# Side-chain substitutions in a minibinder against an ArsR/SmtB family transcription factor

The starting design was an 82-residue, three-helix minibinder that could not be placed with confidence on its target, an ArsR/SmtB family transcription factor from Vitreoscilla. Nothing was assayed; all structures and effects on binding were computed predictions.

Target sequence: MNSNQLMWQQSENVAQIYKLLSNPHRLMILCVLLEHQELCVGQLNRYIDLNASPLSQHLKILRDEGLVSPRKQGQTVFYHVSDPMISQLITFSKQLYCTDATV

Starting binder sequence: SIMERMLEYLEQLERLITDPELRRRQEEVIERFRRAMEIVEEAERRREGSPEARRAEIEGILQMFEEMAEGIEIAQEYLARQ

The predicted pose of the binder on its target:
Amino acid sequence: MNSNQLMWQQSENVAQIYKLLSNPHRLMILCVLLEHQELCVGQLNRYIDLNASPLSQHLKILRDEGLVSPRKQGQTVFYHVSDPMISQLITFSKQLYCTDATV
Amino acid sequence: SIMERMLEYLEQLERLITDPELRRRQEEVIERFRRAMEIVEEAERRREGSPEARRAEIEGILQMFEEMAEGIEIAQEYLARQ
């Protein structure tokens, strides 16, 4: 009885997740984080052809939507993927660009 | 596969929509999703590593995500009208 109601209540969040995934830089960020488990901005920049400021902006978007979570270590912030649904969605595309760091 | 589950979800949403215009828009979403899915499946089947083939496969995946978002939004628009 609640499955249809739950589906509709969650559908706006699900749609937002798919909108976030439809950006090539954000998709690559998530793939790289899943492969390496946890990275800071400087480490991500080795794989993502963006300046640190736009890269940090994408990470902020992903964090604000709950897809990645920060962990502070001293003055450095490391990010990891914190949404299990994202792990499943990204896995099927992972082999495409995790071996090629350029976008 | 996950792509097949995504398609099944869009088709489930279509079946819930009785408004003719919104149902037509959902059918267009599904058709674009199927086309993108065929591109991705063909690229995976050929296992071709060229930059052009990888770019096309990534674009197909991005298209599938965009259509999922659109399909869900159409269903939400339908519910808001109820």

Each candidate was made from the current lead, initially the starting design.

1. The first candidate combined M6W in helix 1 with L62R in helix 3; neither original residue had assignable contacts. Its predicted grip on the target was looser than before, and it was dropped. The binder still lacked a reliable placement, so contacts could not explain the loss.

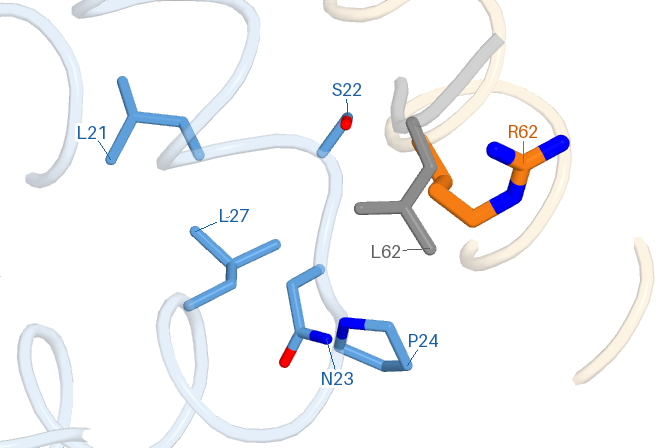
L62R is shown near target Leu21, Ser22, Asn23, Pro24 and Leu27, with the old side chain gray, the new one orange and target residues blue. In every panel, a dashed line is a polar contact in that particular model; a bond that most other predictions lack is treated as absent in the text.

2. A75Y put an aromatic ring in place of a helix 3 alanine whose contacts were unknown. Predicted binding was preserved in the mutant. No definite orientation emerged, and the starting design remained the current lead.

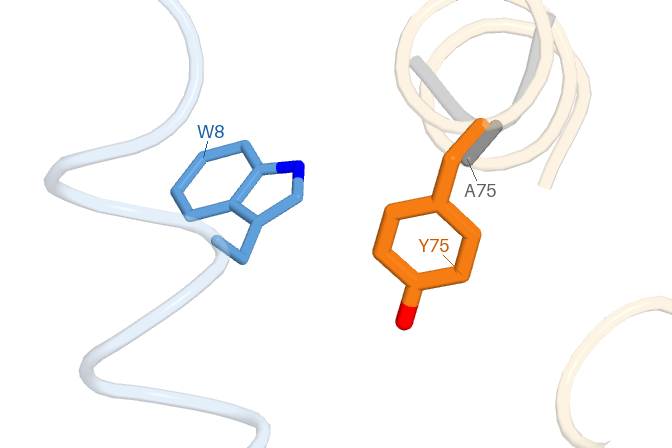
A75Y is shown with target Trp8.

3. Next examined was I61V, which shortened a helix 3 isoleucine with no established partners. Modelled binding was enhanced, and the substitution was kept. The binder now took a defined position, with its Val61 against target Phe92. Removing one carbon may have let the helix seat more closely while keeping a nonpolar surface.

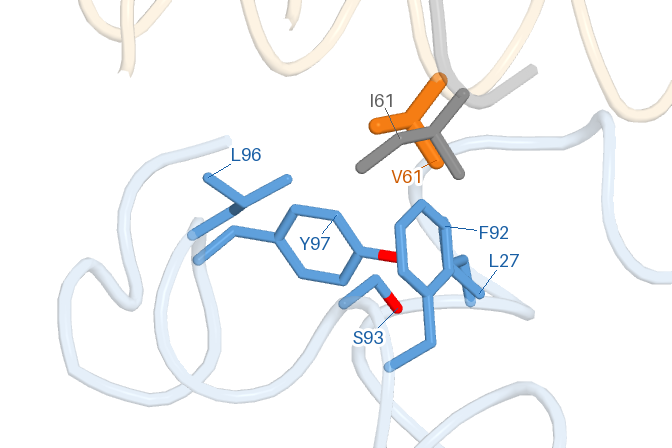
I61V is shown with target Leu27, Phe92, Leu96 and Tyr97.

4. E44Q in helix 2 was paired with I58L in helix 3. Binder Glu44 had grazed target Leu96, while Ile58 had rested on target Tyr97. Predicted binding rose, and both were carried forward. Gln44 hydrogen-bonded to the backbone of target Phe92, and binder Leu58 and Val61 met target Leu96. Removing a charge beside this nonpolar patch or reshaping the packing could have helped; the effects were not separated.

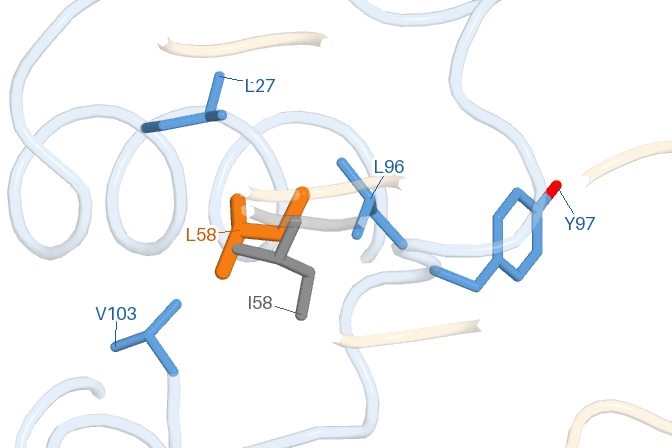
I58L is shown with target Leu27, Leu96 and Tyr97.

5. E66V replaced a helix 3 glutamate that only brushed target Ser22. Engagement with the target was expected to fade, and the candidate was discarded. Valine made the same marginal contact, while binder Phe65 lost target Phe92. The β-branched side chain, less suited to helices, may have disturbed its neighbor.

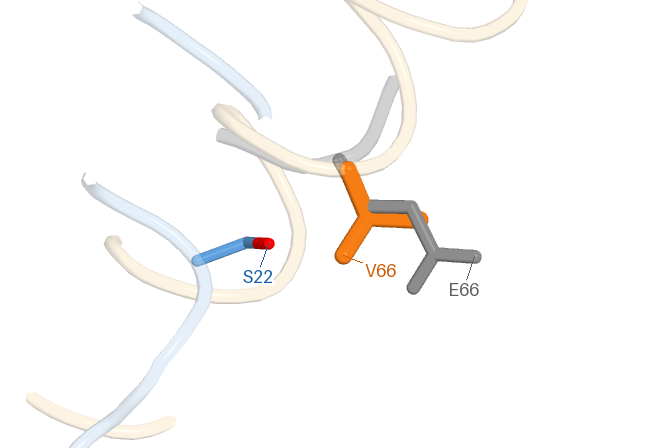
E66V is shown with target Ser22.

6. F65I removed a helix 3 ring nestled among target Tyr18, Leu21, Ser22, Leu27 and Phe92. In the model, it appeared to leave the binder far worse at binding, and Phe65 was retained. The complex lost its defined arrangement, probably because the smaller, branched isoleucine could not fill the ring's place.

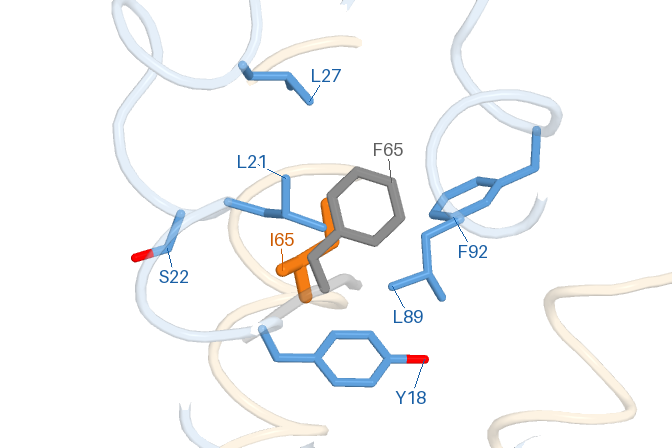
F65I is shown with target Tyr18, Leu21, Leu27 and Phe92.

7. F65N replaced the same ring, and A75L enlarged a residue without persistent target contact. The predicted grip loosened, so neither was kept. The binder shifted: Asn65 lay against target Tyr18 and hydrogen-bonded to target Tyr97 and the Leu21 backbone, while Leu75 reached target Trp8. These contacts apparently did not repay the lost aromatic packing, although the two substitutions were not tested apart.

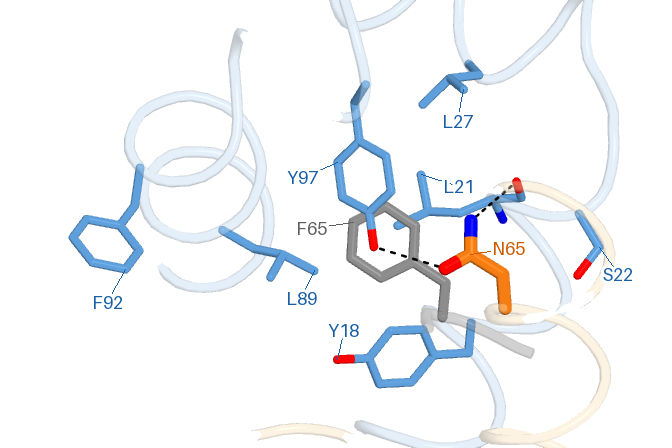
F65N is shown with target Tyr18, Leu21, Phe92 and Tyr97.

8. Y78W enlarged a ring late in helix 3 that had no lasting target partner. The mutant's computed binding was essentially preserved, and the current lead stood. Tryptophan found no steady partner either, suggesting that this position lay outside the interface.

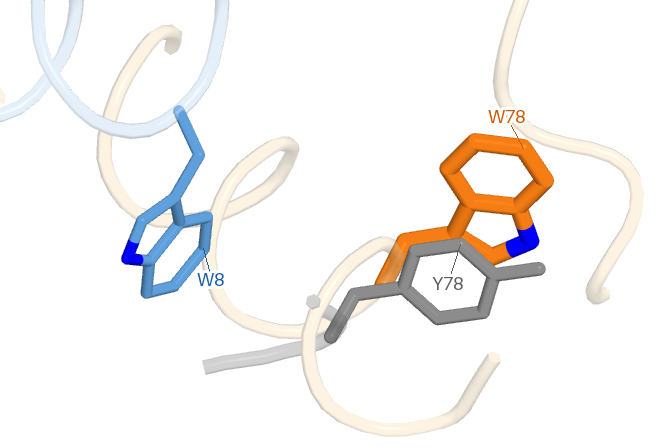
Y78W is shown with target Trp8.

9. M68L was examined at a helix 3 methionine that lay against target Tyr18. Predicted binding was greatly diminished, and the substitution was rejected. The binder could no longer be positioned reliably. Both residues are hydrophobic, so methionine's flexible, unbranched shape may have been what suited the ring.

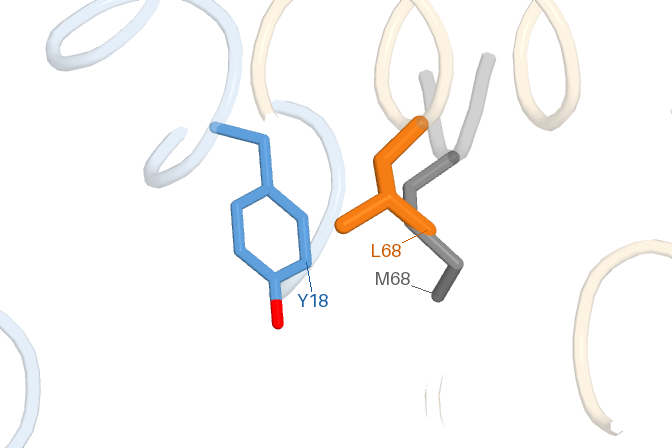
M68L is shown with target Tyr18.

10. L62A trimmed a helix 3 leucine touching target Ser22, Asn23, Pro24 and Leu27. Modelled binding was level with the current lead, which stayed in place. Alanine still touched target Ser22 and Pro24; binder Leu58 gained target Pro24 and Leu27, and binder Val61 also reached the latter. These neighbors plausibly compensated for the missing bulk.

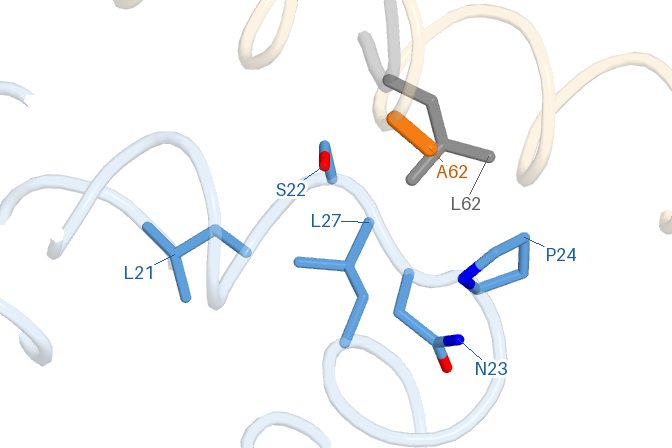
L62A is shown with target Ser22, Asn23, Pro24 and Leu27.

11. L79A shortened a leucine near the end of helix 3 that leaned on target Trp8. Engagement was predicted to intensify, and this candidate became the current lead. Alanine touched the same tryptophan. A methyl group may have fitted there more easily, but the contacts alone did not explain the gain.

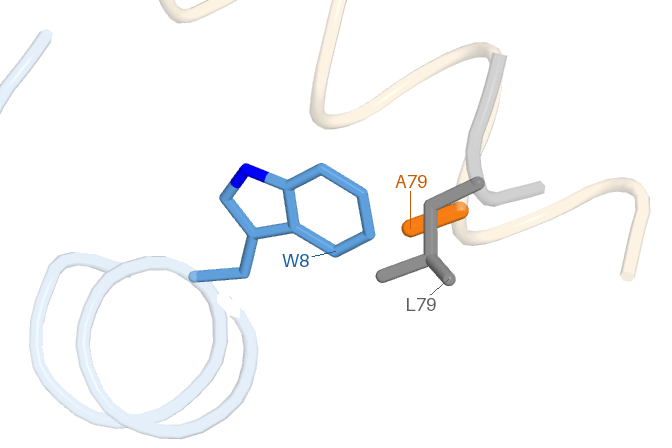
L79A is shown with target Trp8.

12. M64V and M68N replaced helix 3 methionines contacting target Phe92 and Tyr18, respectively. In the model, the pair left the binder worse at binding and was set aside. Val64 had no stable target contact, and binder Ala69 lost target Lys19. Asn68 stayed against target Tyr18 and added a hydrogen bond to it. Lost nonpolar packing probably outweighed that bond, though either substitution could have been responsible.

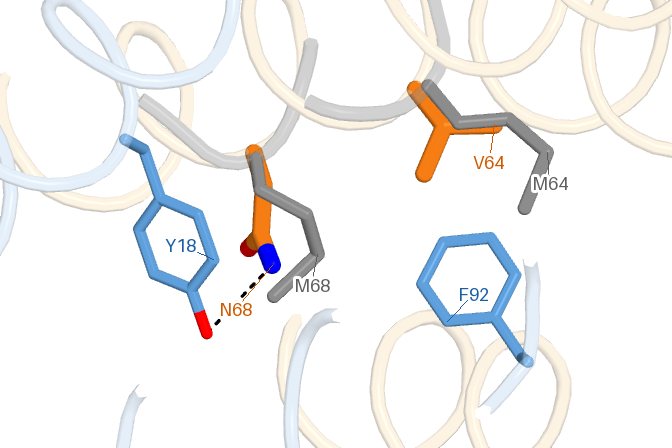
M68N and M64V are shown with target Tyr18 and Phe92.

13. E57A removed a helix 3 carboxylate that made no consistent target contact. The predicted grip was tighter than before, and the substitution was adopted. Binder Ala57 and Val40 both now touched target Leu96. A small, helix-favoring, nonpolar residue presumably suited that leucine better than a charged one.

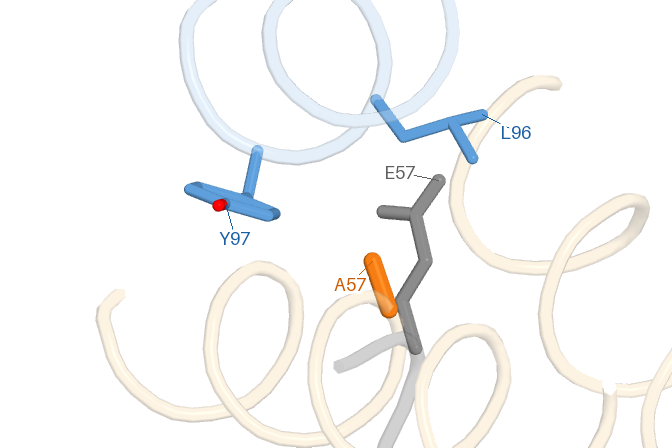
E57A is shown with target Leu96 and Tyr97.

14. I2M in helix 1 was combined with L62A. Ile2 had touched target Gln88, Leu89 and Phe92, and Leu62 had touched target Ser22, Asn23 and Pro24. The mutant's predicted binding was enhanced, and both substitutions were kept. Met2 retained only target Phe92, while Ala62 retained target Ser22 and Pro24. Binder Leu58 and Val61 again gained target Leu27. The earlier neutrality of L62A hinted at a role for I2M, but the current lead had since changed, leaving the credit uncertain.

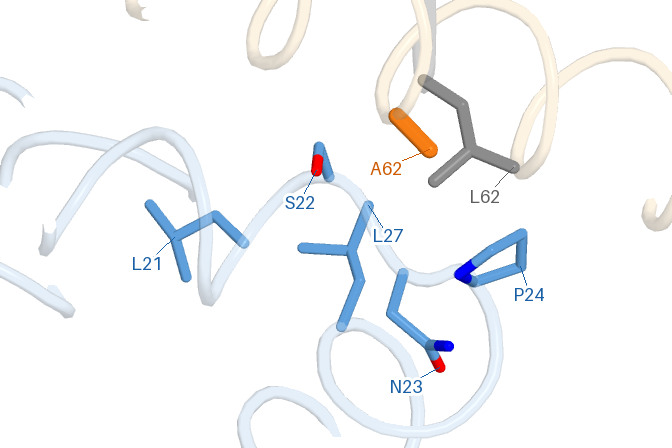
L62A is shown with target Leu21, Ser22, Asn23, Pro24 and Leu27.

15. Y9H was examined at a helix 1 tyrosine lacking sustained target contact. Computed binding was practically unaffected, and tyrosine was retained. Histidine likewise found no regular partner, and a hydrogen bond between binder Gln76 and target Ser11 appeared without evident benefit.

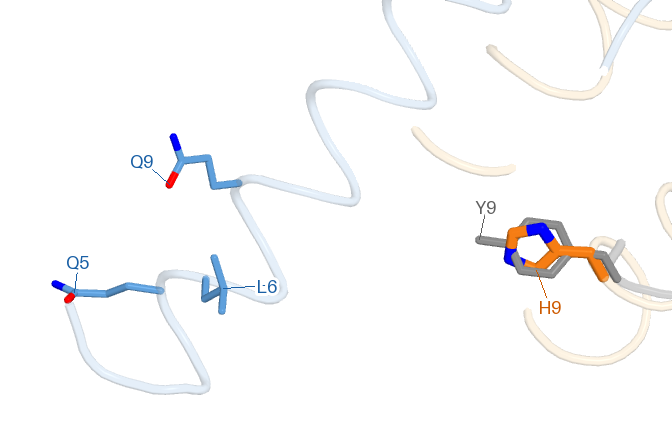
Y9H is shown with target Gln5, Leu6 and Gln9.

16. V61F enlarged the valine lying against target Leu27, Phe92 and Tyr97. Predicted binding fell below that of the current lead, so valine stayed. The ring touched target Phe92, Ser93, Leu96 and Tyr97 but not Leu27, and binder Phe65 lost target Leu89 and Ile90. Consistent with I61V, bulk here seemed to keep the helix from seating fully.

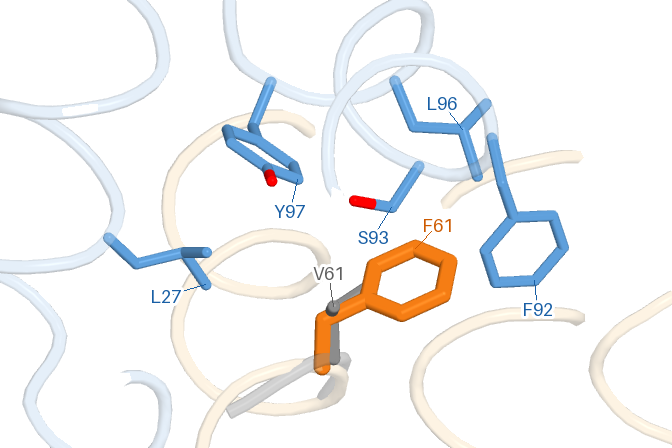
V61F is shown with target Leu27, Phe92, Ser93, Leu96 and Tyr97.

17. A62F and I72L altered two helix 3 sites, the first touching target Ser22 and Pro24, the second target Ala15 and Tyr18. Engagement was expected to fade sharply, and the pair was discarded. No dependable placement remained. Binder position 62 had accepted leucine and alanine, so a rigid ring may have exceeded the available space, but harm from I72L could not be excluded.

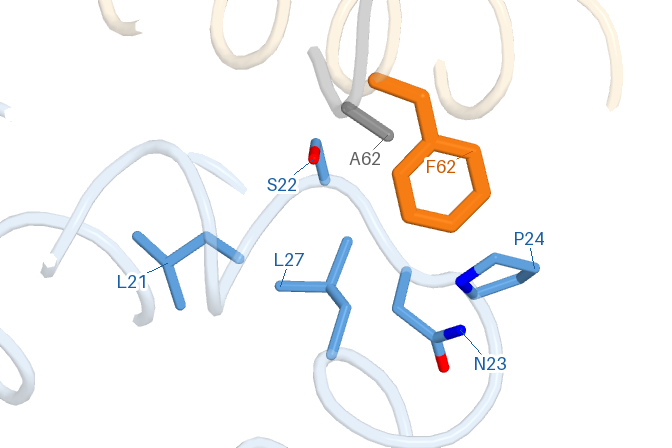
A62F is shown with target Ser22, Asn23, Pro24 and Leu27.

18. E66Q neutralized the helix 3 glutamate resting on target Ser22. In the model, it left the binder no better or worse at binding and was not adopted. Glutamine only skimmed that serine. Charge therefore seemed unimportant here, pointing to shape or helix preference as the problem with E66V.

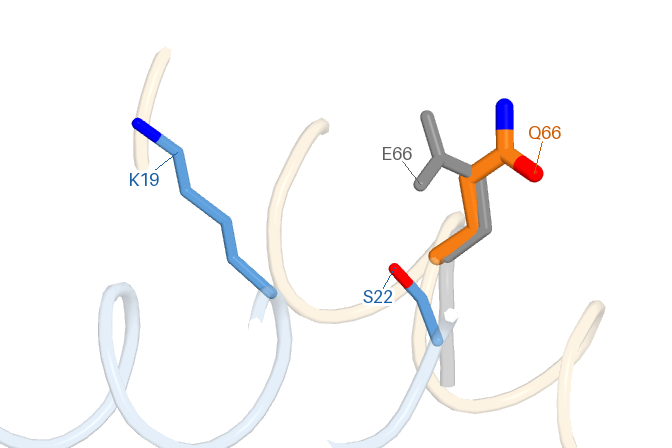
E66Q is shown with target Lys19 and Ser22.

The best design overall was candidate 14, carrying I2M, E44Q, E57A, I58L, I61V, L62A and L79A. It was predicted to bind far better than the starting design, through a confidently modelled interface.

Final binder sequence: SMMERMLEYLEQLERLITDPELRRRQEEVIERFRRAMEIVEEAQRRREGSPEARRAALEGVAQMFEEMAEGIEIAQEYAARQ

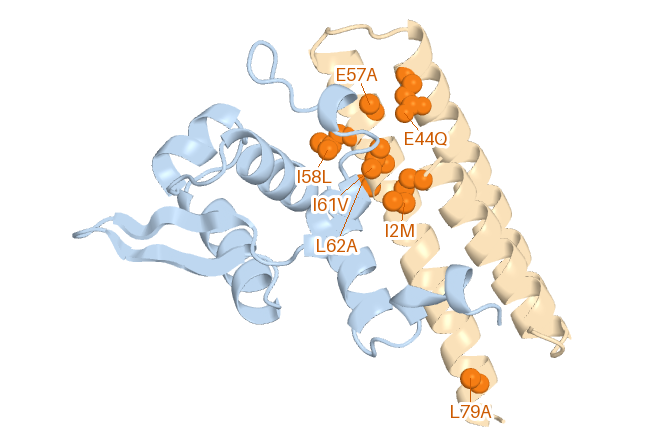
The final complex is shown with the target pale blue, the binder pale orange and side chains that differ from the start as orange spheres.

The predictions favored a largely nonpolar interface carried by binder helix 3. It called for aromatic Phe65 among target Tyr18, Leu21, Ser22, Leu27, Leu89 and Ile90, and for flexible Met68 against target Tyr18, a ring also touched by binder Ala69 and Ile72. Compact side chains suited binder positions 57 and 61, with alanine facing target Leu96 and valine facing target Leu27, Phe92 and Tyr97. Alanine was also preferred at binder position 79 and sufficed at 62, where it accompanied wider contacts by binder Leu58. From the other helices, binder Met2 and Met3 covered target Phe92, while binder Ala43 and Gln44 flanked target Leu96.

On the binder, the predictions argued against replacing Phe65 or Met68, adding bulk at 61, keeping glutamate at 57 or placing valine at 66. Less certainly, because they came in pairs, arginine or phenylalanine at 62 and valine at 64 were disfavored. Close nonpolar fit generally served this target better in the models than hydrogen bonds gained at its expense.